The target here is a bacterial protein of the DUF99 family, or possibly one domain of it; DUF stands for "domain of unknown function". The binder is a 64-residue minibinder made mostly of short helices.

Target sequence: MARRWSHVAGFDDAPFPRSHRGDVLVVGAVYAGRCLAGVLSGAVRRDGRNSTAVLIRLVGESRFRPHLHAVLLQGIAFAGFNVVDLRALHEGLRLPVLVVARRRPDLAAIRRALLLRVGGGKRKWSLIQDAGPMEPVAGLHVQRAGLSLEEAAALIRATTWNGALPEPLRTAHLIAGGIATGESRHRA
Starting binder sequence: MKYTKEEVSKILEESPYLAYVYKQFKGESEDHKKYFKSEELKEEFFKLMASGTDEELAEFLNKN

In silico complex, binder last:
């Protein structure tokens, strides 16, 4: 039986200055069909380790959780190198989770940067590898937990109507950017 | 006389290019002009990140 993809939350983090040391805003846009039903906000540590726990709490403790069909993430890392444990997120929420990028990331450069960082770089790299390969689907690149590639295509198509990215991700990006810089300018 | 791994990490962290690496996760590389003066410098940076020595990377970062 085909899964429904009408109730979907998308998460992105806000821009931050290069010199910033601390917490970074994370925004979730919650959709019920084509209706923006709500907005979630929290903070994750720049280059920290708490993005998975924060996302589990934001979604899991929200009034939207009982109705959600899936969670979308703009990339596997928030606030720089705060890398999401995709499996743990899926298991903690008991929801399909899809990591989305418009372009294939340069994984060699990411790996080098992670391994140059003191402490935790090896672990963060293993989280990216454990999330699985970046798979091309529906004009995007994804990593997935709790759904098939065919289901990922359907989820993307069901939530994309204003350009290349799913609307929950587009909206989360606009809100996060608007709050951080005073004015939203460009789609990610 | 040579750069330690920790020294290269600090040079990278203080550079404008680290923010661009962050955006690789987001698929936002289309906005590279905010970080690199030319496409040539962007390509050199990523080549050095992928396969350059720590010293070559540090020298690139200090110059650019």
């Amino acid at each position: 039986m085909a899964r429904r993809w009408s109730h979907v939350a998308g998460f992105d983090d806000a821009p931050f200055p290069r010199s910033h040391r601390g917490d970074v805003l994370v925004v979730g846009a919650v959709y019920a069909g084509r209706c923006l039903a709500g907005v979630l906000s929290g903070a994750v540590r720049r280059d920290g380790r708490n993005s998975t726990a924060v996302l589990i709490r934001l979604v899991g403790e929200s009034r939207f959780r009982p109705h959600l069909h899936a969670v979308l993430l703009q990339g596997i890392a928030f606030a720089g190198f705060n890398v999401v444990d995709l499996r743990a997120l899926h298991e903690g929420l008991r929801l399909p989770v899809l990591v989305v990028a418009r372009r294939r990331p340069d994984l060699a450069a990411i790996r080098r940067a992670l391994l140059l960082r003191v402490g935790g770089g090896k672990r963060k790299w293993s989280l990216i590898q454990d999330a699985g390969p970046m798979e091309p689907v529906a004009g995007l690149h994804v990593q997935r937990a709790g759904l098939s590639l065919e289901e990922a295509a359907a989820l993307i198509r069901a939530t994309t109507w204003n350009g290349a990215l799913p609307e929950p991700l587009r909206t989360a990006h606009l809100i996060a950017g608007g709050i951080a810089t005073g004015e939203s300018r460009h789609r990610a | 006389m040579k750069y330690t791994k920790e020294e290269v990490s600090k040079i990278l962290e203080e550079s404008p290019y680290l923010a661009y690496v962050y955006k690789q996760f987001k698929g936002e590389s289309e906005d590279h002009k905010k970080y690199f003066k030319s496409e040539e410098l962007k390509e050199e940076f990523f080549k050095l990140m992928a396969s350059g020595t720590d010293e070559e990377l540090a020298e690139f970062l200090n110059k650019n």

Where does the binder sit? It covers a target surface of mixed character. F81, I110 and A113 offer a greasy patch, D12 and D13 a negative spot, and R18, R21, R46 and R103 positive charge around them. In the starting design, binder helix 2 lies at the centre: L18, V21 and F25 meet the greasy patch, and K26 pairs with D12 and D13. Helix 1 brings E13 to R21, and helix 3 rests F46 on A109.

How far can the outcomes be trusted? Every structure and every gain or loss in binding described here is computed; none has been measured. Each variant is compared with the incumbent, the best design so far, which at first is the starting design.

What happens when the incumbent takes E13K/F25P/E28V? This variant is a far poorer predicted binder, so the incumbent stays. In the incumbent, E13 on helix 1 forms a salt bridge with target R21, F25 on helix 2 fills a greasy pocket around I76, F81 and I110, and loop residue E28 only grazes A188. The variant has no reliable modelled pose, so its new contacts can't be read. Proline tends to disrupt helices, which may contribute, but the three edits are not separated.

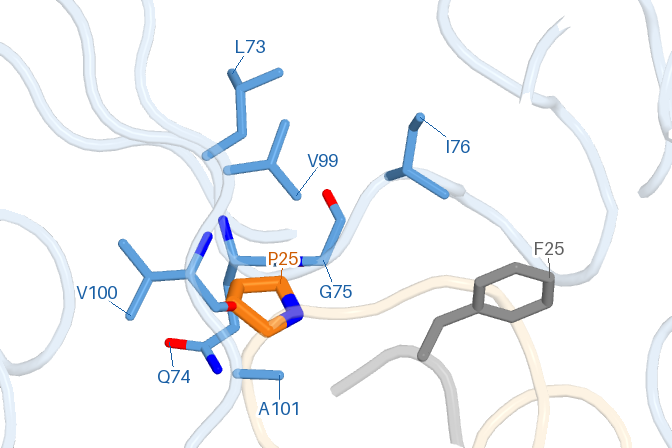
F25P laid onto the earlier design's pose, with the old side chain gray, the new one orange and target residues including Q74, I76 and V100 blue. Only one of the repeated predictions is pictured each time, with dashes for its possible hydrogen bonds; the text follows the consensus of the predictions, so the two can differ.

What if P16R/Q24A/K26Q go in together, all on helix 2? The variant underperforms in silico by a wide margin, and the incumbent is kept. P16 has only a light touch on target R18. Q24 hydrogen-bonds to the backbone of D106, and K26 forms salt bridges with D12 and D13 while also bonding to Q74 and A77. Again the model gives no trustworthy pose. Glutamine has no charge to offer the two aspartates, a likely part of the loss, though the other edits may share it.

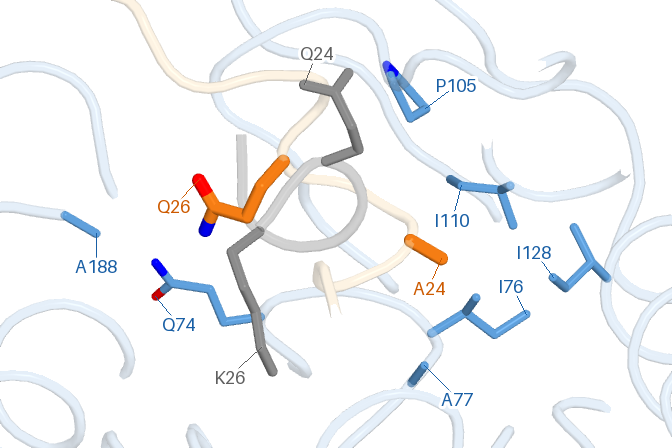
K26Q and Q24A beside target residues Q74, I76, A77 and P105.

Does L18Q/E28V change the picture? Barely: the variant performs on a par with the incumbent in silico and is not carried forward. On helix 2, Q18 still rests on target F81, as L18 does. In the loop, V28 now sits against A188, which E28 merely brushes. Keeping the F81 contact may be why little changes, though one edit could also be masking the other.

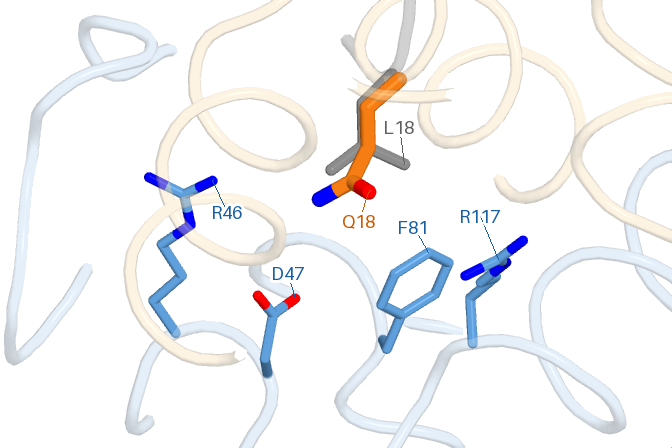
L18Q with target residues R46, D47, F81 and R117.

How does the incumbent respond to F25L/E28K? The complex is predicted to be strongly destabilized, so the incumbent remains. F25 lies against target I76, A77, F81, I110 and I128, while E28 sits at the edge near A188. With no dependable pose for the variant, the contacts don't explain the result. Leucine is still greasy, so polarity at 25 is not an obvious culprit, and the pair leaves open which edit matters.

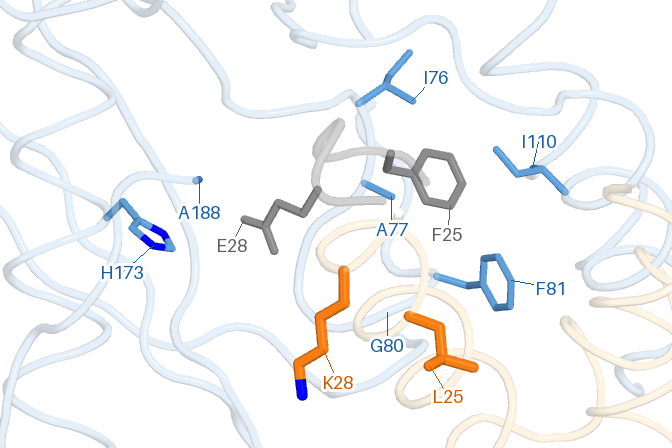
F25L and E28K laid onto the earlier design's pose, near target residues I76, F81, I110 and A188.

And E30K/A50V/D54E? This variant is neither a better nor a poorer predicted binder to any clear degree, and the incumbent stays. Loop residue E30 gives up its salt bridge with target R103, since K30 carries the same charge as that arginine and makes no lasting contact. Meanwhile V50 on helix 3 reaches A108, and E54 on helix 4 reaches L116; neither position touched the target before. Those small gains may offset the lost salt bridge.

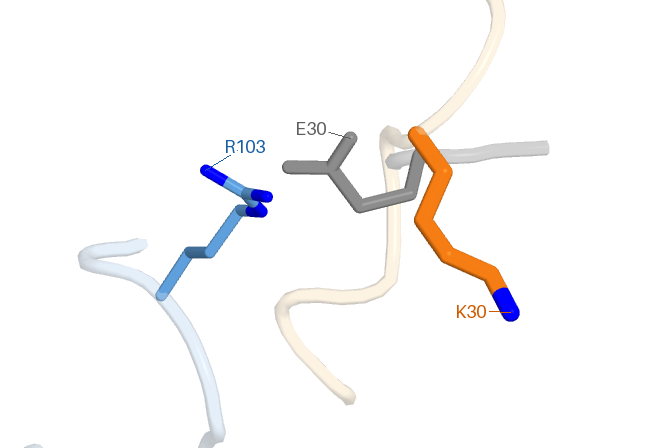
E30K beside target residue R103.

What does E14Y/L18F/F46W do? It outperforms the incumbent in silico by a large margin and becomes the new incumbent. On helix 1, Y14 keeps the backbone hydrogen bond to target R18 and adds contact with R18, S19 and R21. On helix 2, F18 reaches beyond F81 to A113 and V118. On helix 3, W46 covers R112 and A113 as well as A109. Larger aromatic side chains probably bury more of the target's surface here, but the credit belongs to the set, not to any one edit.

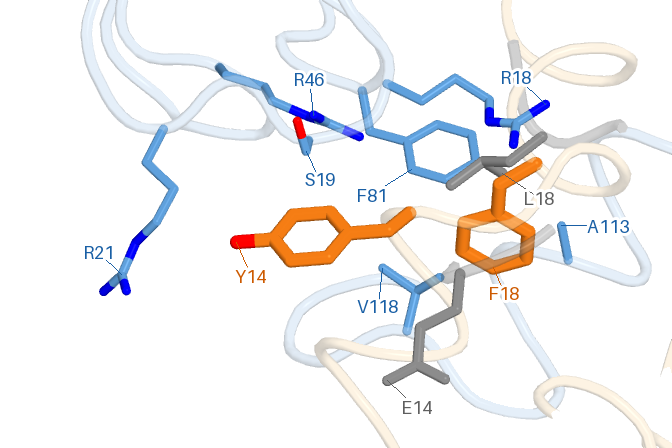
E14Y and L18F with target residues R18, R21, F81, A113 and V118.

Can the incumbent accept F25Q/K26L/E28Q? The variant is a far poorer predicted binder, and the incumbent holds. F25 sits in the greasy pocket by target F81 and I110, K26 pairs with D12 and D13, and E28 lightly meets R103. No confident arrangement emerges for the variant. The swap puts a polar side chain in a greasy pocket and a greasy one beside two acids, a plausible mismatch, though E28Q comes along too.

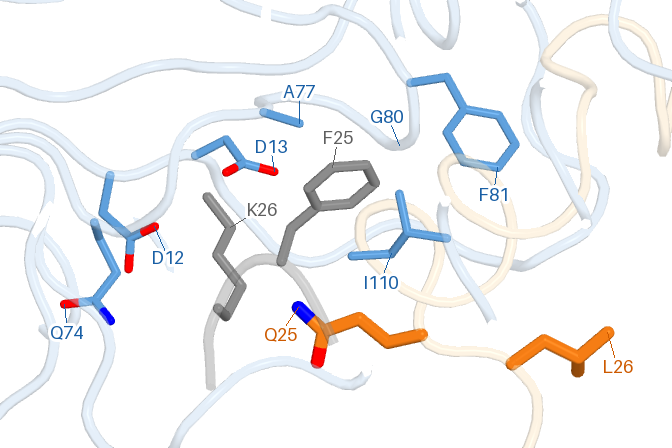
F25Q and K26L laid onto the earlier design's pose, near target residues D12, D13, Q74, F81 and I110.

What about L12F/Y14N/Q24A? It underperforms the incumbent heavily in silico and is dropped. The binder shifts on the target. F12 on helix 1 moves from R117 to A113 and L116, N14 keeps only its backbone hydrogen bond to R18, and A24 on helix 2 loses touch with D106 and I110. F18 also leaves A113 and V118. Alanine's side chain cannot hydrogen-bond as Q24's does, which may matter, but the shift blurs the share of each edit.

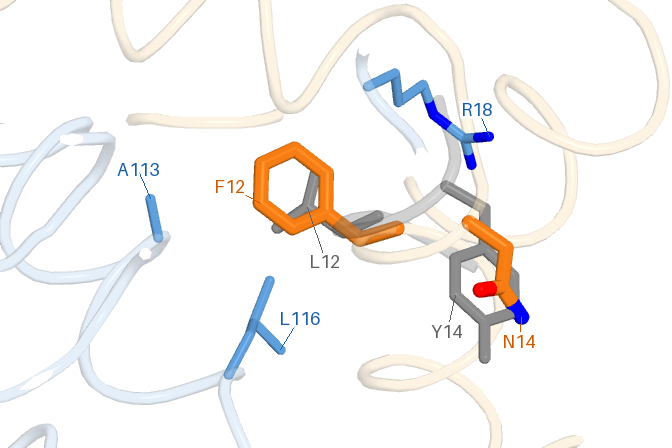
Y14N and L12F, with the old binder laid onto the new pose, near target residues R18, A113 and L116.

What does F25L do on its own? It is a better predicted binder than the incumbent and takes its place. L25 still rests on target A77, F81 and I110, gives up side-chain contact with I76 and I128, and gains a backbone hydrogen bond with I76. Nearby, G27 gains one with R102. Perhaps the smaller greasy side chain lets the backbone settle closer. The same edit was in a failing pair with E28K, so either that partner or the earlier surroundings may have mattered there.

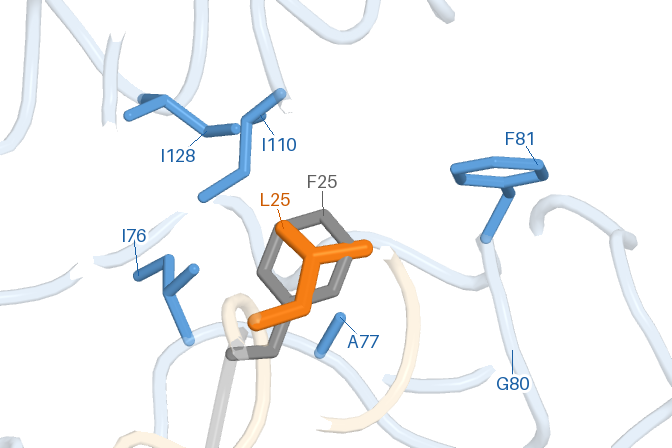
F25L with target residues I76, A77, F81, I110 and I128.

How does E13Q/G52Q fare? The variant is predicted to destabilize the complex severely, and the incumbent stays. E13 on helix 1 forms salt bridges with target R21 and R46, despite lying near the like-charged D47; Q13 only skims R46. At loop position 52, the backbone hydrogen bond to R117 survives the edit. Losing the negative charge between two arginines is the likelier cause, though G52Q is not tested apart.

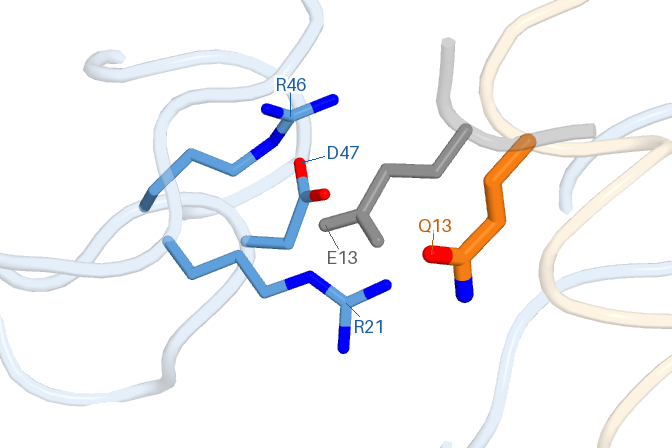
E13Q among target residues R21, R46 and D47.

Is M49L, alone on helix 3, a small matter? No: it leaves a far poorer predicted binder, and the incumbent is retained. Yet L49 keeps the contacts of M49 with target L116 and R117, including the backbone hydrogen bond to R117, and even adds R112. The one visible loss is that neighbouring W46 no longer rests on A113. The contacts do not account for so large a drop.

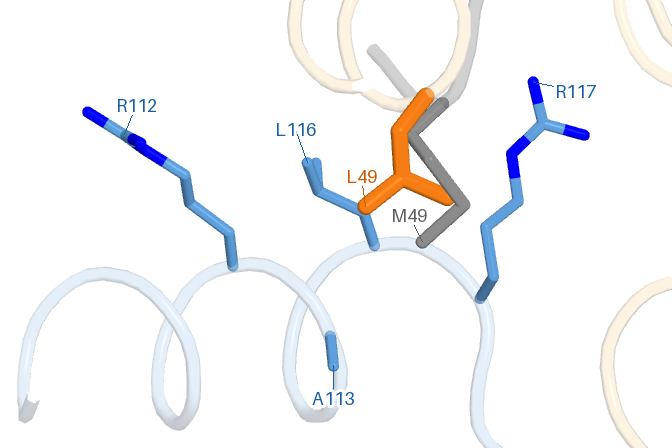
M49L with target residues R112, A113, L116 and R117.

What follows from Y14E/S29G? The variant outperforms the incumbent in silico and replaces it. E14 stays against target R18 and S19 and forms a salt bridge with R21, while giving up the backbone hydrogen bond to R18. In the loop, G29 hardly meets R103, which S29 had rested on. An acid suits the positive R21, a likely source of the gain, but S29G could contribute. The first edit also restores the residue the starting design had at 14.

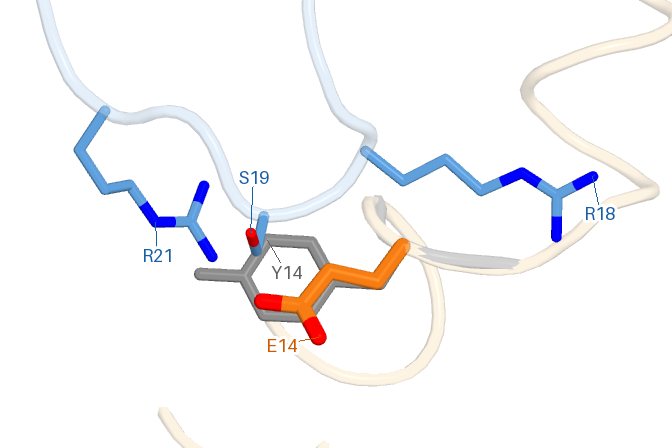
Y14E with target residues R18, S19 and R21.

What if E13I/W46F/A50L is tried? The result is a much poorer predicted binder, and the incumbent stays. I13 loses the salt bridge with target R21 and just skims R46 and D47. On helix 3, F46 keeps R112 but lets go of A109 and A113, while L50 stays on L116 as A50 did. An uncharged side chain cannot pair with R21, which fits the loss, but the smaller ring at 46 may cost as much.

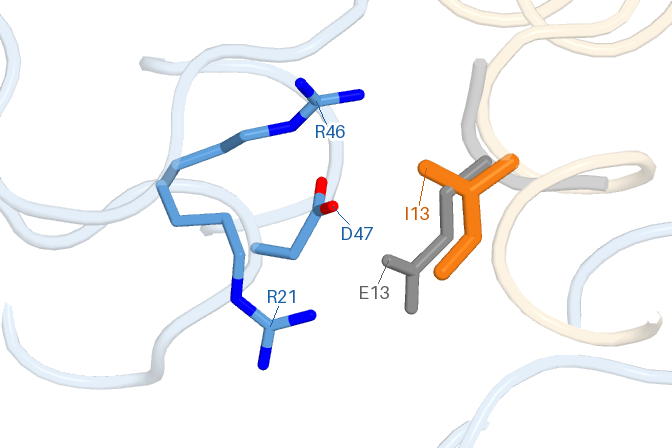
E13I with target residues R21, R46 and D47.

Does Y22W/K26Y/W46D suit the site? It underperforms the incumbent by a wide margin in silico and is set aside. W22 on helix 2 still covers target F16 and F81 but loses its hydrogen bonds to R46 and D47. Y26 exchanges the salt bridges with D12 and D13 for contacts around G75, A77 and G80. D46 on helix 3 loses the greasy contacts and faces the like-charged D106. The pose shifts as well. Swapping an aromatic ring for an acid there looks unfavorable, but all three edits could contribute.

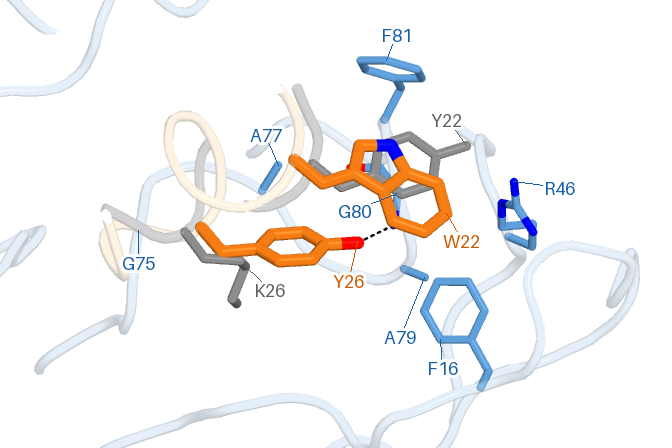
K26Y and Y22W with target residues F16, R46, G75, A77 and F81.

And L12M/Y20H/E28D? This variant is a far poorer predicted binder, so the incumbent is unchanged. M12 on helix 1 still rests on target R117. On helix 2, H20 loses the hydrogen bond to D106 and the contact with A109 that Y20 provides. In the loop, D28 gains a salt bridge with R102. Losing the tyrosine's contacts probably outweighs that gain, though the edits are not separated.

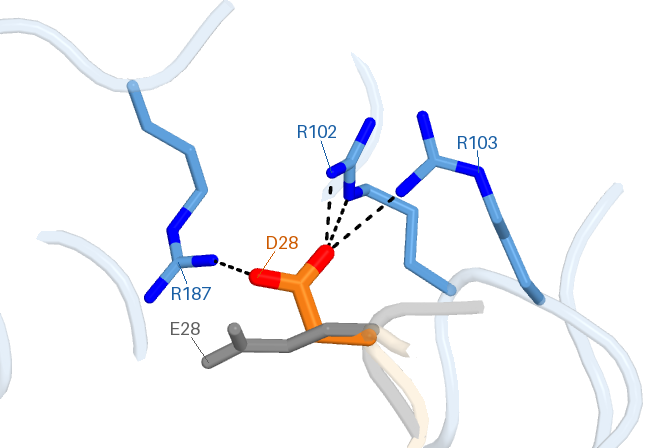
E28D near target residues R102, R103 and R187.

Which design ends as the overall best? It is the Y14E/S29G variant, predicted to bind far better than the starting design. It differs from the start by L18F/F25L/S29G/F46W, with E14 back in place.

Final binder sequence: MKYTKEEVSKILEESPYFAYVYKQLKGEGEDHKKYFKSEELKEEFWKLMASGTDEELAEFLNKN

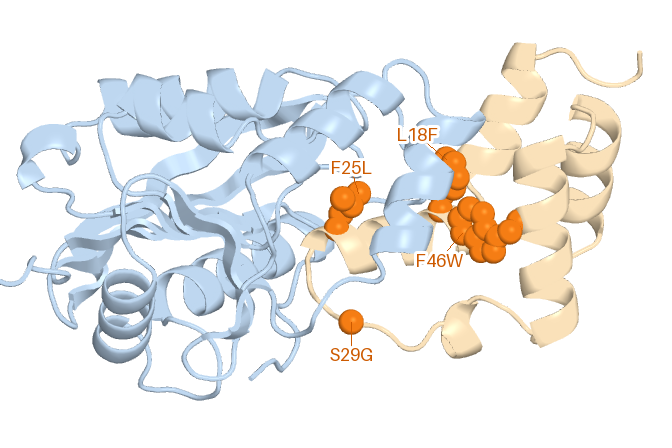
The whole final complex, target pale blue and binder pale orange, with the side chains that differ from the start shown as orange spheres.

So what does this target want from a binder? The predictions favor a greasy core on helix 2, with F18, V21 and L25 against target F81, I110 and A113. Position 25 accepts leucine in the final setting, while variants with proline or glutamine there fare badly. Position 18 tolerates glutamine in one pair, but phenylalanine belongs to a much stronger set.

Around that core, charge should answer charge. K26 faces target D12 and D13, and every variant that replaces it is far poorer. E13 meets R21, and lysine, glutamine and isoleucine there all come in failing variants. E14 also pairs with R21, although tyrosine there was part of a winning set. These edits always came with others, so the pattern is suggestive rather than proven. Not every salt bridge is essential, either: giving up E30's pairing with R103 cost nothing visible in its set.

The predictions also favor keeping Y20 and Q24 near target D106, Y22 by F16 and F81, and a broad aromatic such as W46 over A109, R112 and A113. The evidence for each is again shared with other edits. M49 is the clearest single warning: even leucine is predicted to hurt badly there, for reasons the contacts do not show. What to avoid, then, is a proline or polar side chain in the greasy pocket, an uncharged residue facing the aspartates or R21, and an acid at position 46 near D106.